Client: How does a binder grip a site made largely of glycine- and proline-rich loops, with few large side chains to hold? The target is the protein component of ribonuclease P from Actinomycetota, and the binder is a nanobody.

Target: MLARGNRMRNSQDFRQTIRSGKRSARPTLVAHVVPGGSGYTSVGFVVSKAVGPAVVRNRVKRRLRHLMRDRIERLPPGSRLVIRALPESARHSASSLCRDLDGALAKCGVL

Starting binder: DVQLVESGGGLVQPGGSLRLSCAASGFTISSYYMGWFRQAPGKEREFIGAIRAGSDYPYYAVSEKGRFTISRDNSKNTLYLQMNSLRPEDTAVYYCAAYRPGRGRGGGERYPYWGQGTLVTVSS

The predicted pose of the binder on its target:
Amino acid sequence: MLARGNRMRNSQDFRQTIRSGKRSARPTLVAHVVPGGSGYTSVGFVVSKAVGPAVVRNRVKRRLRHLMRDRIERLPPGSRLVIRALPESARHSASSLCRDLDGALAKCGVL
Amino acid sequence: DVQLVESGGGLVQPGGSLRLSCAASGFTISSYYMGWFRQAPGKEREFIGAIRAGSDYPYYAVSEKGRFTISRDNSKNTLYLQMNSLRPEDTAVYYCAAYRPGRGRGGGERYPYWGQGTLVTVSS
Repeated sequence: MLARGNRMRNSQDFRQTIRSGKRSARPTLVAHVVPGGSGYTSVGFVVSKAVGPAVVRNRVKRRLRHLMRDRIERLPPGSRLVIRALPESARHSASSLCRDLDGALAKCGVL
Repeated sequence: DVQLVESGGGLVQPGGSLRLSCAASGFTISSYYMGWFRQAPGKEREFIGAIRAGSDYPYYAVSEKGRFTISRDNSKNTLYLQMNSLRPEDTAVYYCAAYRPGRGRGGGERYPYWGQGTLVTVSS
């Protein structure tokens, strides 16, 4: 996947994706997915203070970015995704996050 | 050389049905993500649904409520959109688009190949 343009930066895009997207909650994360569109696929990450201190939040966000980078080309072109980390994400391994992410995306019909 | 041509648009009464076709040339549609979009007057282009490369199963926009069915005939290299229970708000130009996984990303658009569109008018 080309690196440019896959990161959601616009707060309106976050709101619209959360409101309009198909939602799937797992123990460590919630996915919101709007499949398909005319632009690049874009992914936003929400890691609130409920997850932990900044070091912990940055680690969780980095893991989720890595997992999504490996999946971006398999998603419907132009999809908009928001991945919200839950507090349990701080306590679980990268493999647990991977399993929850794949389960959430499959439930939303995009993997 | 790559070309997508939509056809089957026209005037239809509310509650009616219409099947749109998208004939592809210059590539094999089973190797591409094939999607349907529409654009109503004064509105942004809206995603309807698509079929993933290498799959027979379509997926649809979250807002889609089961009135539209996407299918593909690989022997005819043609994508279809079956529209049922049509309403005046379905009036739009309908486009098919194609994207090759792992390649074909252009500047601002994920789907580099688009047809010219076919107009569907639902008269109330």

Consultant: Such loops offer proline rings for packing and exposed backbone for hydrogen bonds. Every structure and binding outcome here is a computed prediction, not a measurement. Numbering is sequential along each chain, not by an antibody scheme. Mutations are always in the binder, and each variant builds on the incumbent, the best design so far.

Client: In the binder's CDR3 loop, R105 grazes target E73 and Y111 rests on target P77. Which way does affinity move with R105H/Y111G?

Consultant: Downward, in the prediction. No reliable pose emerges. Losing the ring against proline is a plausible cause, but the mutations are not separated.

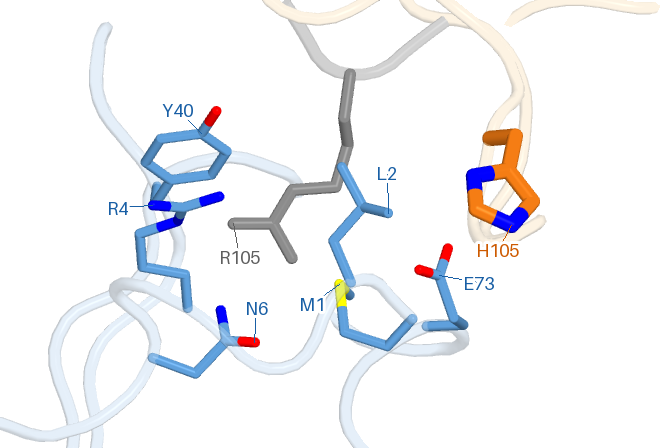
R105H overlaid on the earlier pose near target N6, Y40 and E73, with the old side chain gray, the new orange and target residues blue. Throughout, dashed lines are the polar contacts of just the one model drawn; the discussion ignores those that don't recur across predictions.

Client: M34, in CDR1, has no lasting target contact. True or false: M34A and the incumbent bind about equally?

Consultant: False; the variant is predicted to bind worse, and its placement is uncertain. This position usually faces a nanobody's core, so alanine may undermine the loop's support.

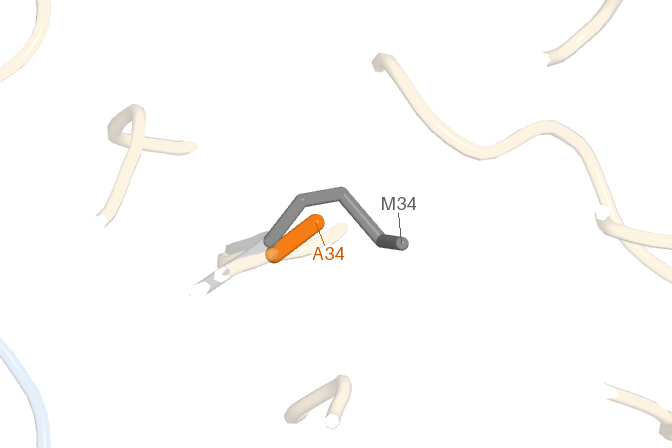
M34A, with no target residue close enough to draw.

Client: R105Y/E109L/Y111A replaces the residues beside target E73 and P77, plus E109, which has no steady partner. Does it bind better?

Consultant: No, it is predicted to be worse, with no dependable pose. Removing the binder's Y111 ring is again a suspect, though unproven.

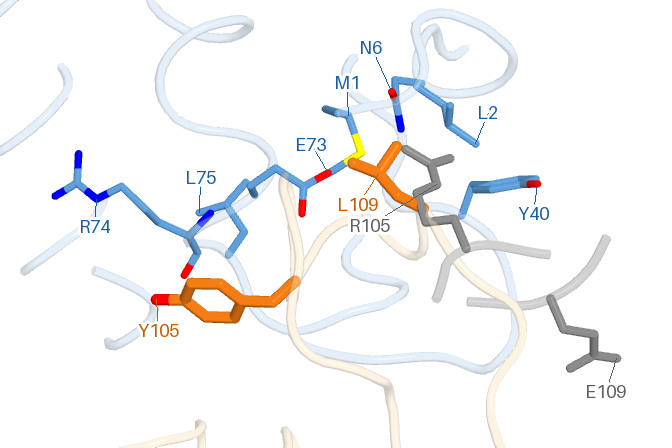
R105Y/E109L overlaid on the earlier pose near target Y40, E73 and R74.

Client: Does R105K alone, at that glancing contact with target E73, reduce the hold?

Consultant: No, the modelled hold is about the same. Lysine keeps the positive charge and likewise only brushes E73. The starting design remains the incumbent.

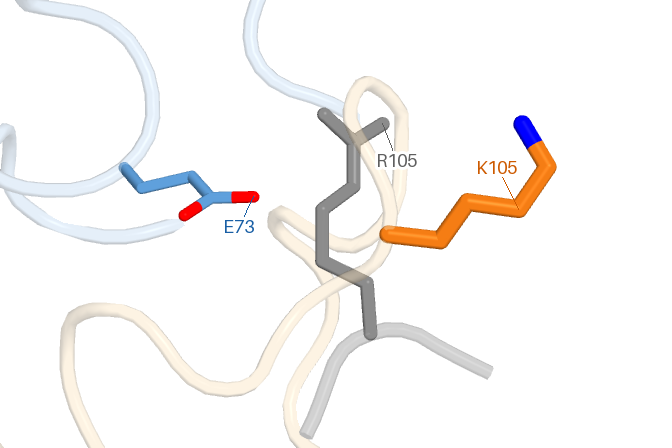
R105K beside target E73, with the old binder overlaid on the new pose.

Client: Y33, in CDR1, lies against target P76 and P77 and hydrogen-bonds to the target's R74 backbone. Which way does affinity move with Y33W?

Consultant: Upward, by prediction, so Y33W is carried forward. Tryptophan covers target L75 as well as both prolines, while binder R52 takes over the bond to R74. The broader ring probably suits this nonpolar patch.

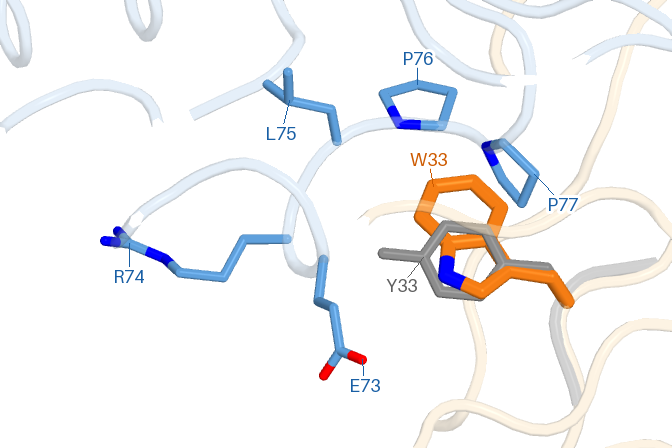
Y33W beside target R74, L75, P76 and P77.

Client: In CDR3, Y99 touches target P77, R103 has no stable contact, and R110 lies along target G39 and Y40. True or false: Y99T/R103L/R110Q binds about as well as the incumbent?

Consultant: False; predicted binding is worse. T99 and Q110 keep those partners, but the pose shifts. Binder R105 gains a salt bridge to target E73, while framework residues F47 and W114 lose target P35 and S38. The lost packing may outweigh the polar gains.

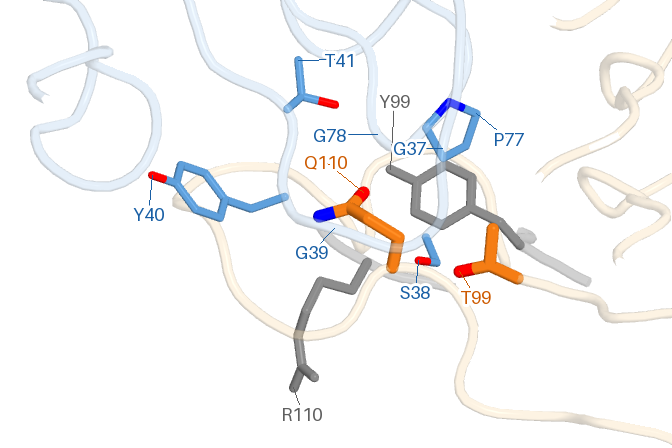
Y99T/R110Q near target G39, Y40 and P77.

Client: S31 in CDR1 and D56 in CDR2 lack steady contacts, while Y111 sits on target P77. Does S31D/D56G/Y111W bind better?

Consultant: Yes, far better in the prediction, and all three join the incumbent. W111 packs against target S38 and P77 and hydrogen-bonds to the backbone of G37 and P77, although binder R52 loses its bond to target V110. Tryptophan's mix of packing and hydrogen bonding is a likely contributor. D31 and G56 stay out of contact but could matter indirectly.

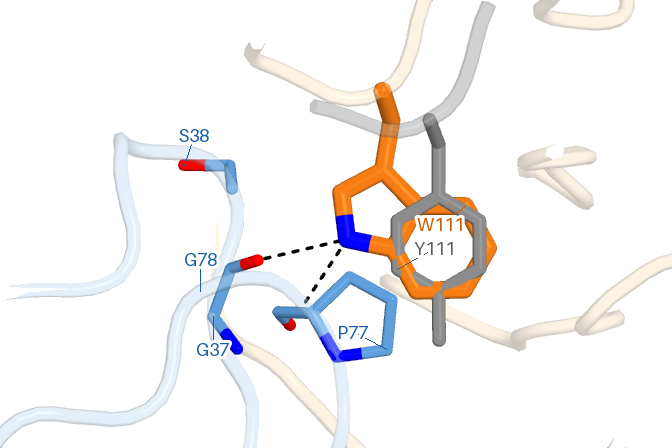
Y111W among target G37, S38, P77 and G78.

Client: R52, in CDR2, bonds to the target's R74 backbone, R105 skims target E73, and W111 bridges target G37 and P77. Does R52Y/R105I/W111Y reduce the hold?

Consultant: Yes, the predicted hold is greatly reduced. Y52 and I105 find no steady partner, and Y111 keeps only the packing on P77. Losing backbone bonds at both 52 and 111 probably hurts.

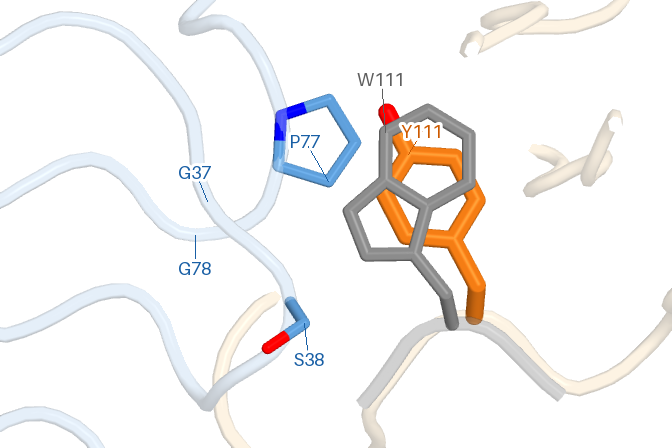
W111Y beside target G37, S38 and P77.

Client: A53, in CDR2, is off the interface, R110 meets target G39 and Y40, and W111 spans the two target loops. Where does affinity go with A53P/R110Q/W111K?

Consultant: Downward, as modelled. The binder repositions, and Q110 bonds to the target's T41 backbone, but K111 hardly reaches target Y40. A flexible lysine seems a poor substitute for the flat ring.

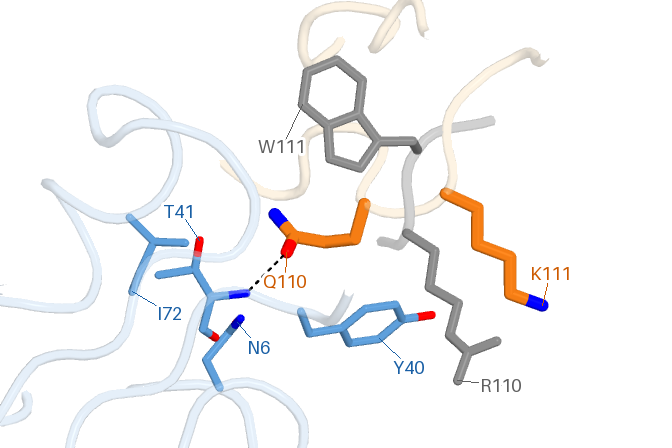
R110Q/W111K near target Y40 and T41, with the old binder overlaid on the new pose.

Client: E109 now brushes target Y40, and W111 holds target G37, S38 and P77. True or false: E109I/W111L leaves binding about equal?

Consultant: False; computed binding is far worse. Both new side chains settle on target Y40, binder R110 loses its packing, and the tryptophan's bonds disappear. Hydrophobicity alone appears insufficient here.

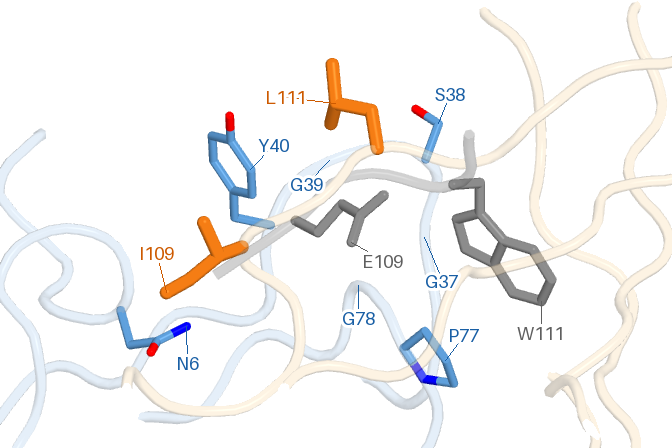
E109I/W111L near target G37, S38, Y40 and P77.

Client: W33 covers target L75 through P77, and R110 leans on target G39 and Y40. Does W33I/R110V bind better?

Consultant: No, far worse by prediction. I33 reaches only target P76 and V110 only target Y40, and binder R52 loses its bond to target R74. These shorter, branched side chains probably cannot span the same surface.

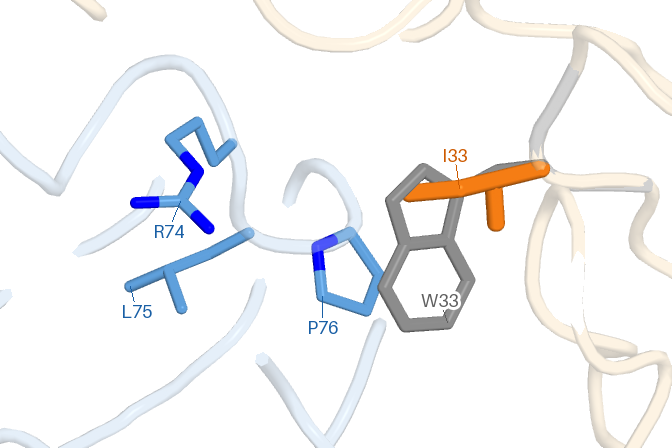
W33I near target R74, L75 and P76, with the old binder overlaid on the new pose.

Client: Neither A53 nor G56 steadily touches the target. Does A53P/G56D loosen the hold?

Consultant: Yes, the expected hold is weaker. Neither replacement makes contact, so contacts do not explain it. Both restrict the backbone more, which might alter CDR2's shape.

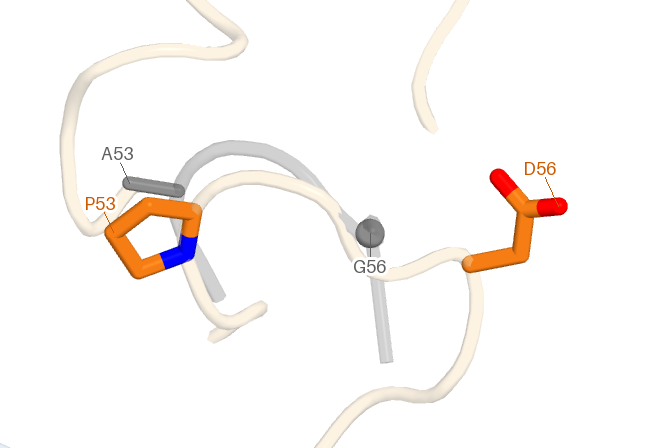
A53P/G56D, with no target residue near enough to show.

Client: Y99 meets target P77, R110 target G39 and Y40, and W111 target G37, S38 and P77. Which way does affinity move with Y99F/R110K/W111S?

Consultant: Sharply downward, in the prediction. F99 keeps P77 and K110 keeps Y40, but S111 has no lasting contact. Losing the tryptophan is the likeliest cause, despite new bonds from the CDR3 backbone to target E73.

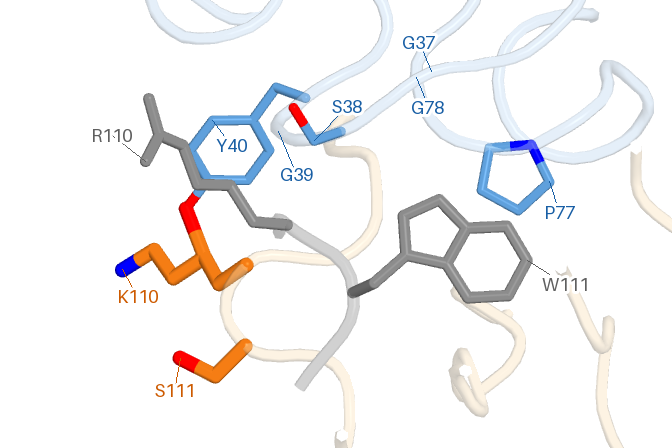
R110K/W111S near target G37, G39, Y40 and P77.

Client: Y99 rests on target P77, G107 has no regular partner, and R110 lines target G39 and Y40. True or false: Y99W/G107H/R110Q roughly matches the incumbent?

Consultant: False; it is predicted to bind worse. W99 spreads over target R74 through P77 and H107's backbone bonds to target N6, but the pose moves. Binder W33 loses target L75 and P77, and Q110 only grazes P77. The tryptophans at 33 and 99 may compete for one patch.

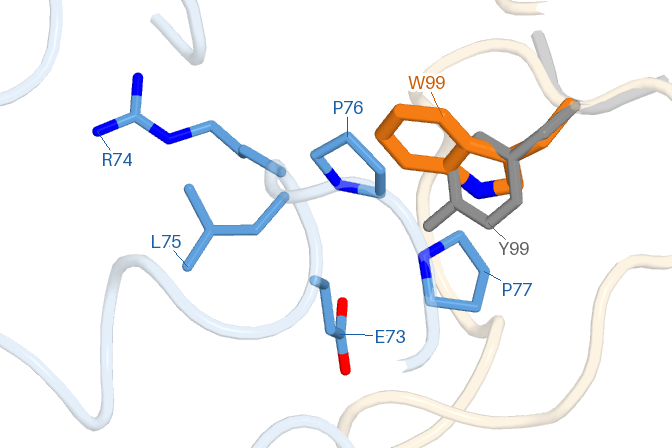
Y99W along target E73 through P77, with the old binder overlaid on the new pose.

Client: Y59, in CDR2, contacts target P76 and V110, and Y99 contacts target P77. Does Y59E/Y99M bind better?

Consultant: No, modelled binding is worse. E59 gains a salt bridge to target K22 and M99 retains P77, but binder W111 loses target S38. An exposed charge pair may not repay the loss of aromatic rings, since both charges must shed water.

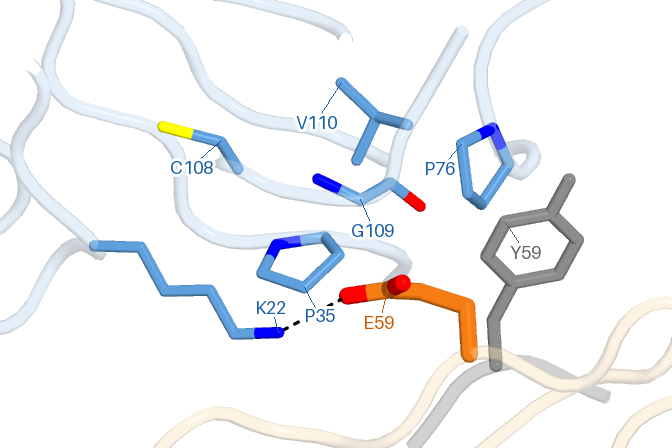
Y59E near target K22, P35, P76 and V110.

Client: W33 lies over target L75 through P77, and W111 bonds to target G37 and P77. Does restoring the tyrosines with W33Y/W111Y reduce the hold?

Consultant: Yes, the predicted hold falls steeply. Y33 regains its bond to target R74 but misses L75, and Y111 merely rests on target P77. Binder D31 and G56 are still present, so the tryptophans, as a pair, appear to matter greatly.

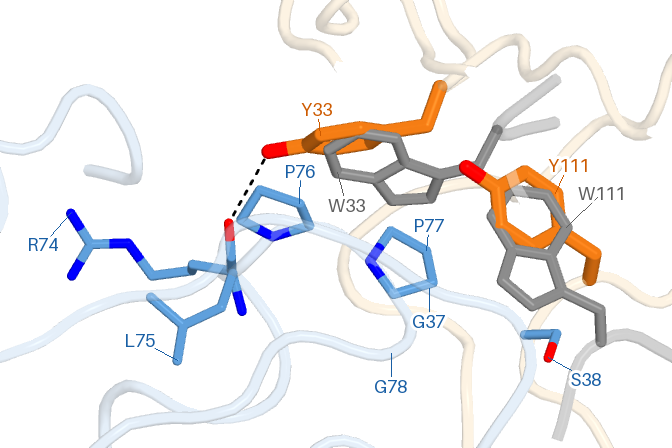
W33Y/W111Y near target G37, S38 and R74 through P77.

Client: R110 flanks target G39 and Y40, next to W111's bonds with target G37 and P77. Where does affinity go with R110W/W111F?

Consultant: Far downward, as computed. W110 lies on target S38 and G39, while F111 retains only P77. Phenylalanine's side chain cannot hydrogen-bond, which may explain part of the drop, though losing the arginine could also contribute.

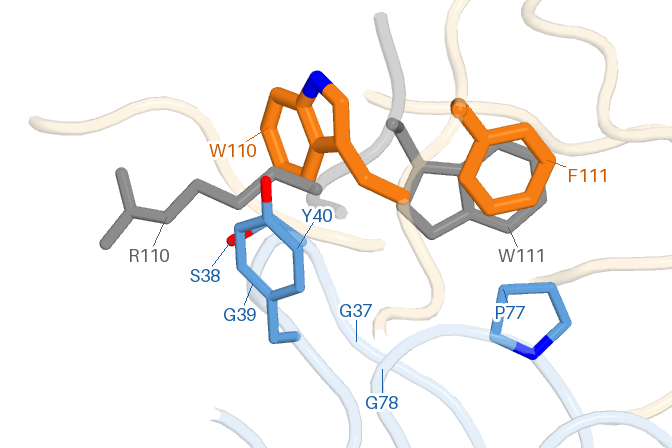
R110W/W111F near target G37 through Y40 and P77.

Client: A53 makes no steady target contact. True or false: A53P alone binds about as well as the incumbent?

Consultant: True, about equally in the prediction, and it is not kept. Proline makes no contact either. This points to G56D as the liability in A53P/G56D, at least alongside proline.

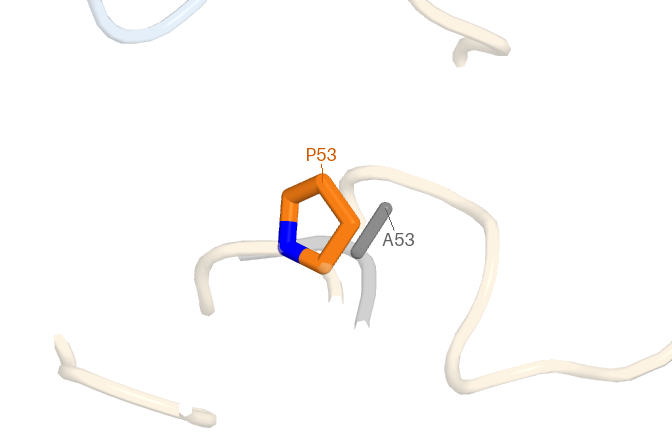
A53P, with no target residue within drawing range.

Client: Y57 and P58, in CDR2, have no persistent target partners. Does Y57K/P58T bind better?

Consultant: Yes, predicted binding is better, and both are kept. K57 hydrogen-bonds to the backbone of target L111, and binder R52 adds packing against target R74. L111 ends the target chain, where a carboxylate could favor lysine. T58 makes no contact but may relax the backbone, so neither mutation gets sole credit.

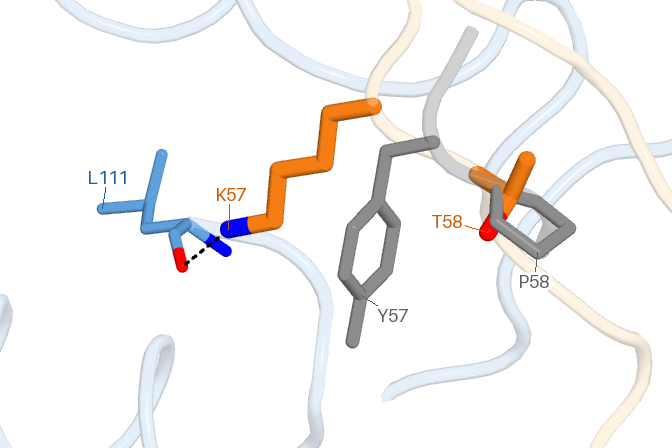
Y57K/P58T beside target L111.

Client: Which design is best overall?

Consultant: The one carrying S31D/Y33W/D56G/Y57K/P58T/Y111W. It is predicted to bind far better than the start, with a confidently modelled interface.

Final binder: DVQLVESGGGLVQPGGSLRLSCAASGFTISDYWMGWFRQAPGKEREFIGAIRAGSGKTYYAVSEKGRFTISRDNSKNTLYLQMNSLRPEDTAVYYCAAYRPGRGRGGGERWPYWGQGTLVTVSS

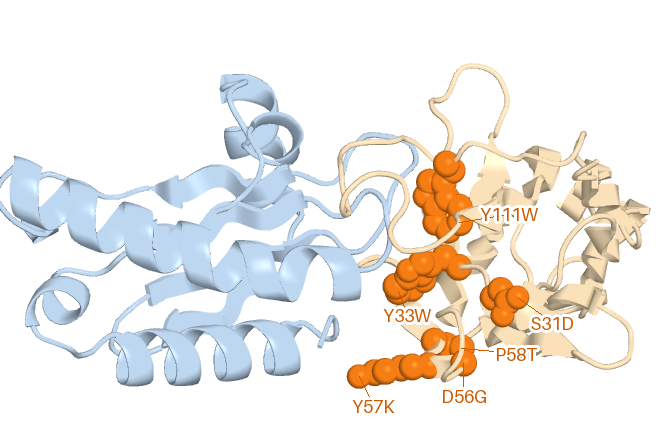
The whole final complex, with the target pale blue, the binder pale orange and side chains that differ from the start as orange spheres.

Client: What does this target want from a binder?

Consultant: The predictions favor broad aromatic rings on its prolines and hydrogen bonds to its backbone. Tryptophan suits binder position 33, over target L75 through P77, and position 111, bridging target G37 and P77. Binder Y59 and Y99 add rings against the prolines, while framework F37, F47, V62 and W114 cover target P35 through S38.

Around that core, they favor long, basic side chains: binder R52 and K57 reach the backbone of target R74 and L111, and R110 lies along target G39 and Y40. Binder M34 and probably G56 are worth keeping despite their lack of contacts. The predictions argue against shrinking either introduced tryptophan, crowding position 99, or giving up established packing for a salt bridge at the edge.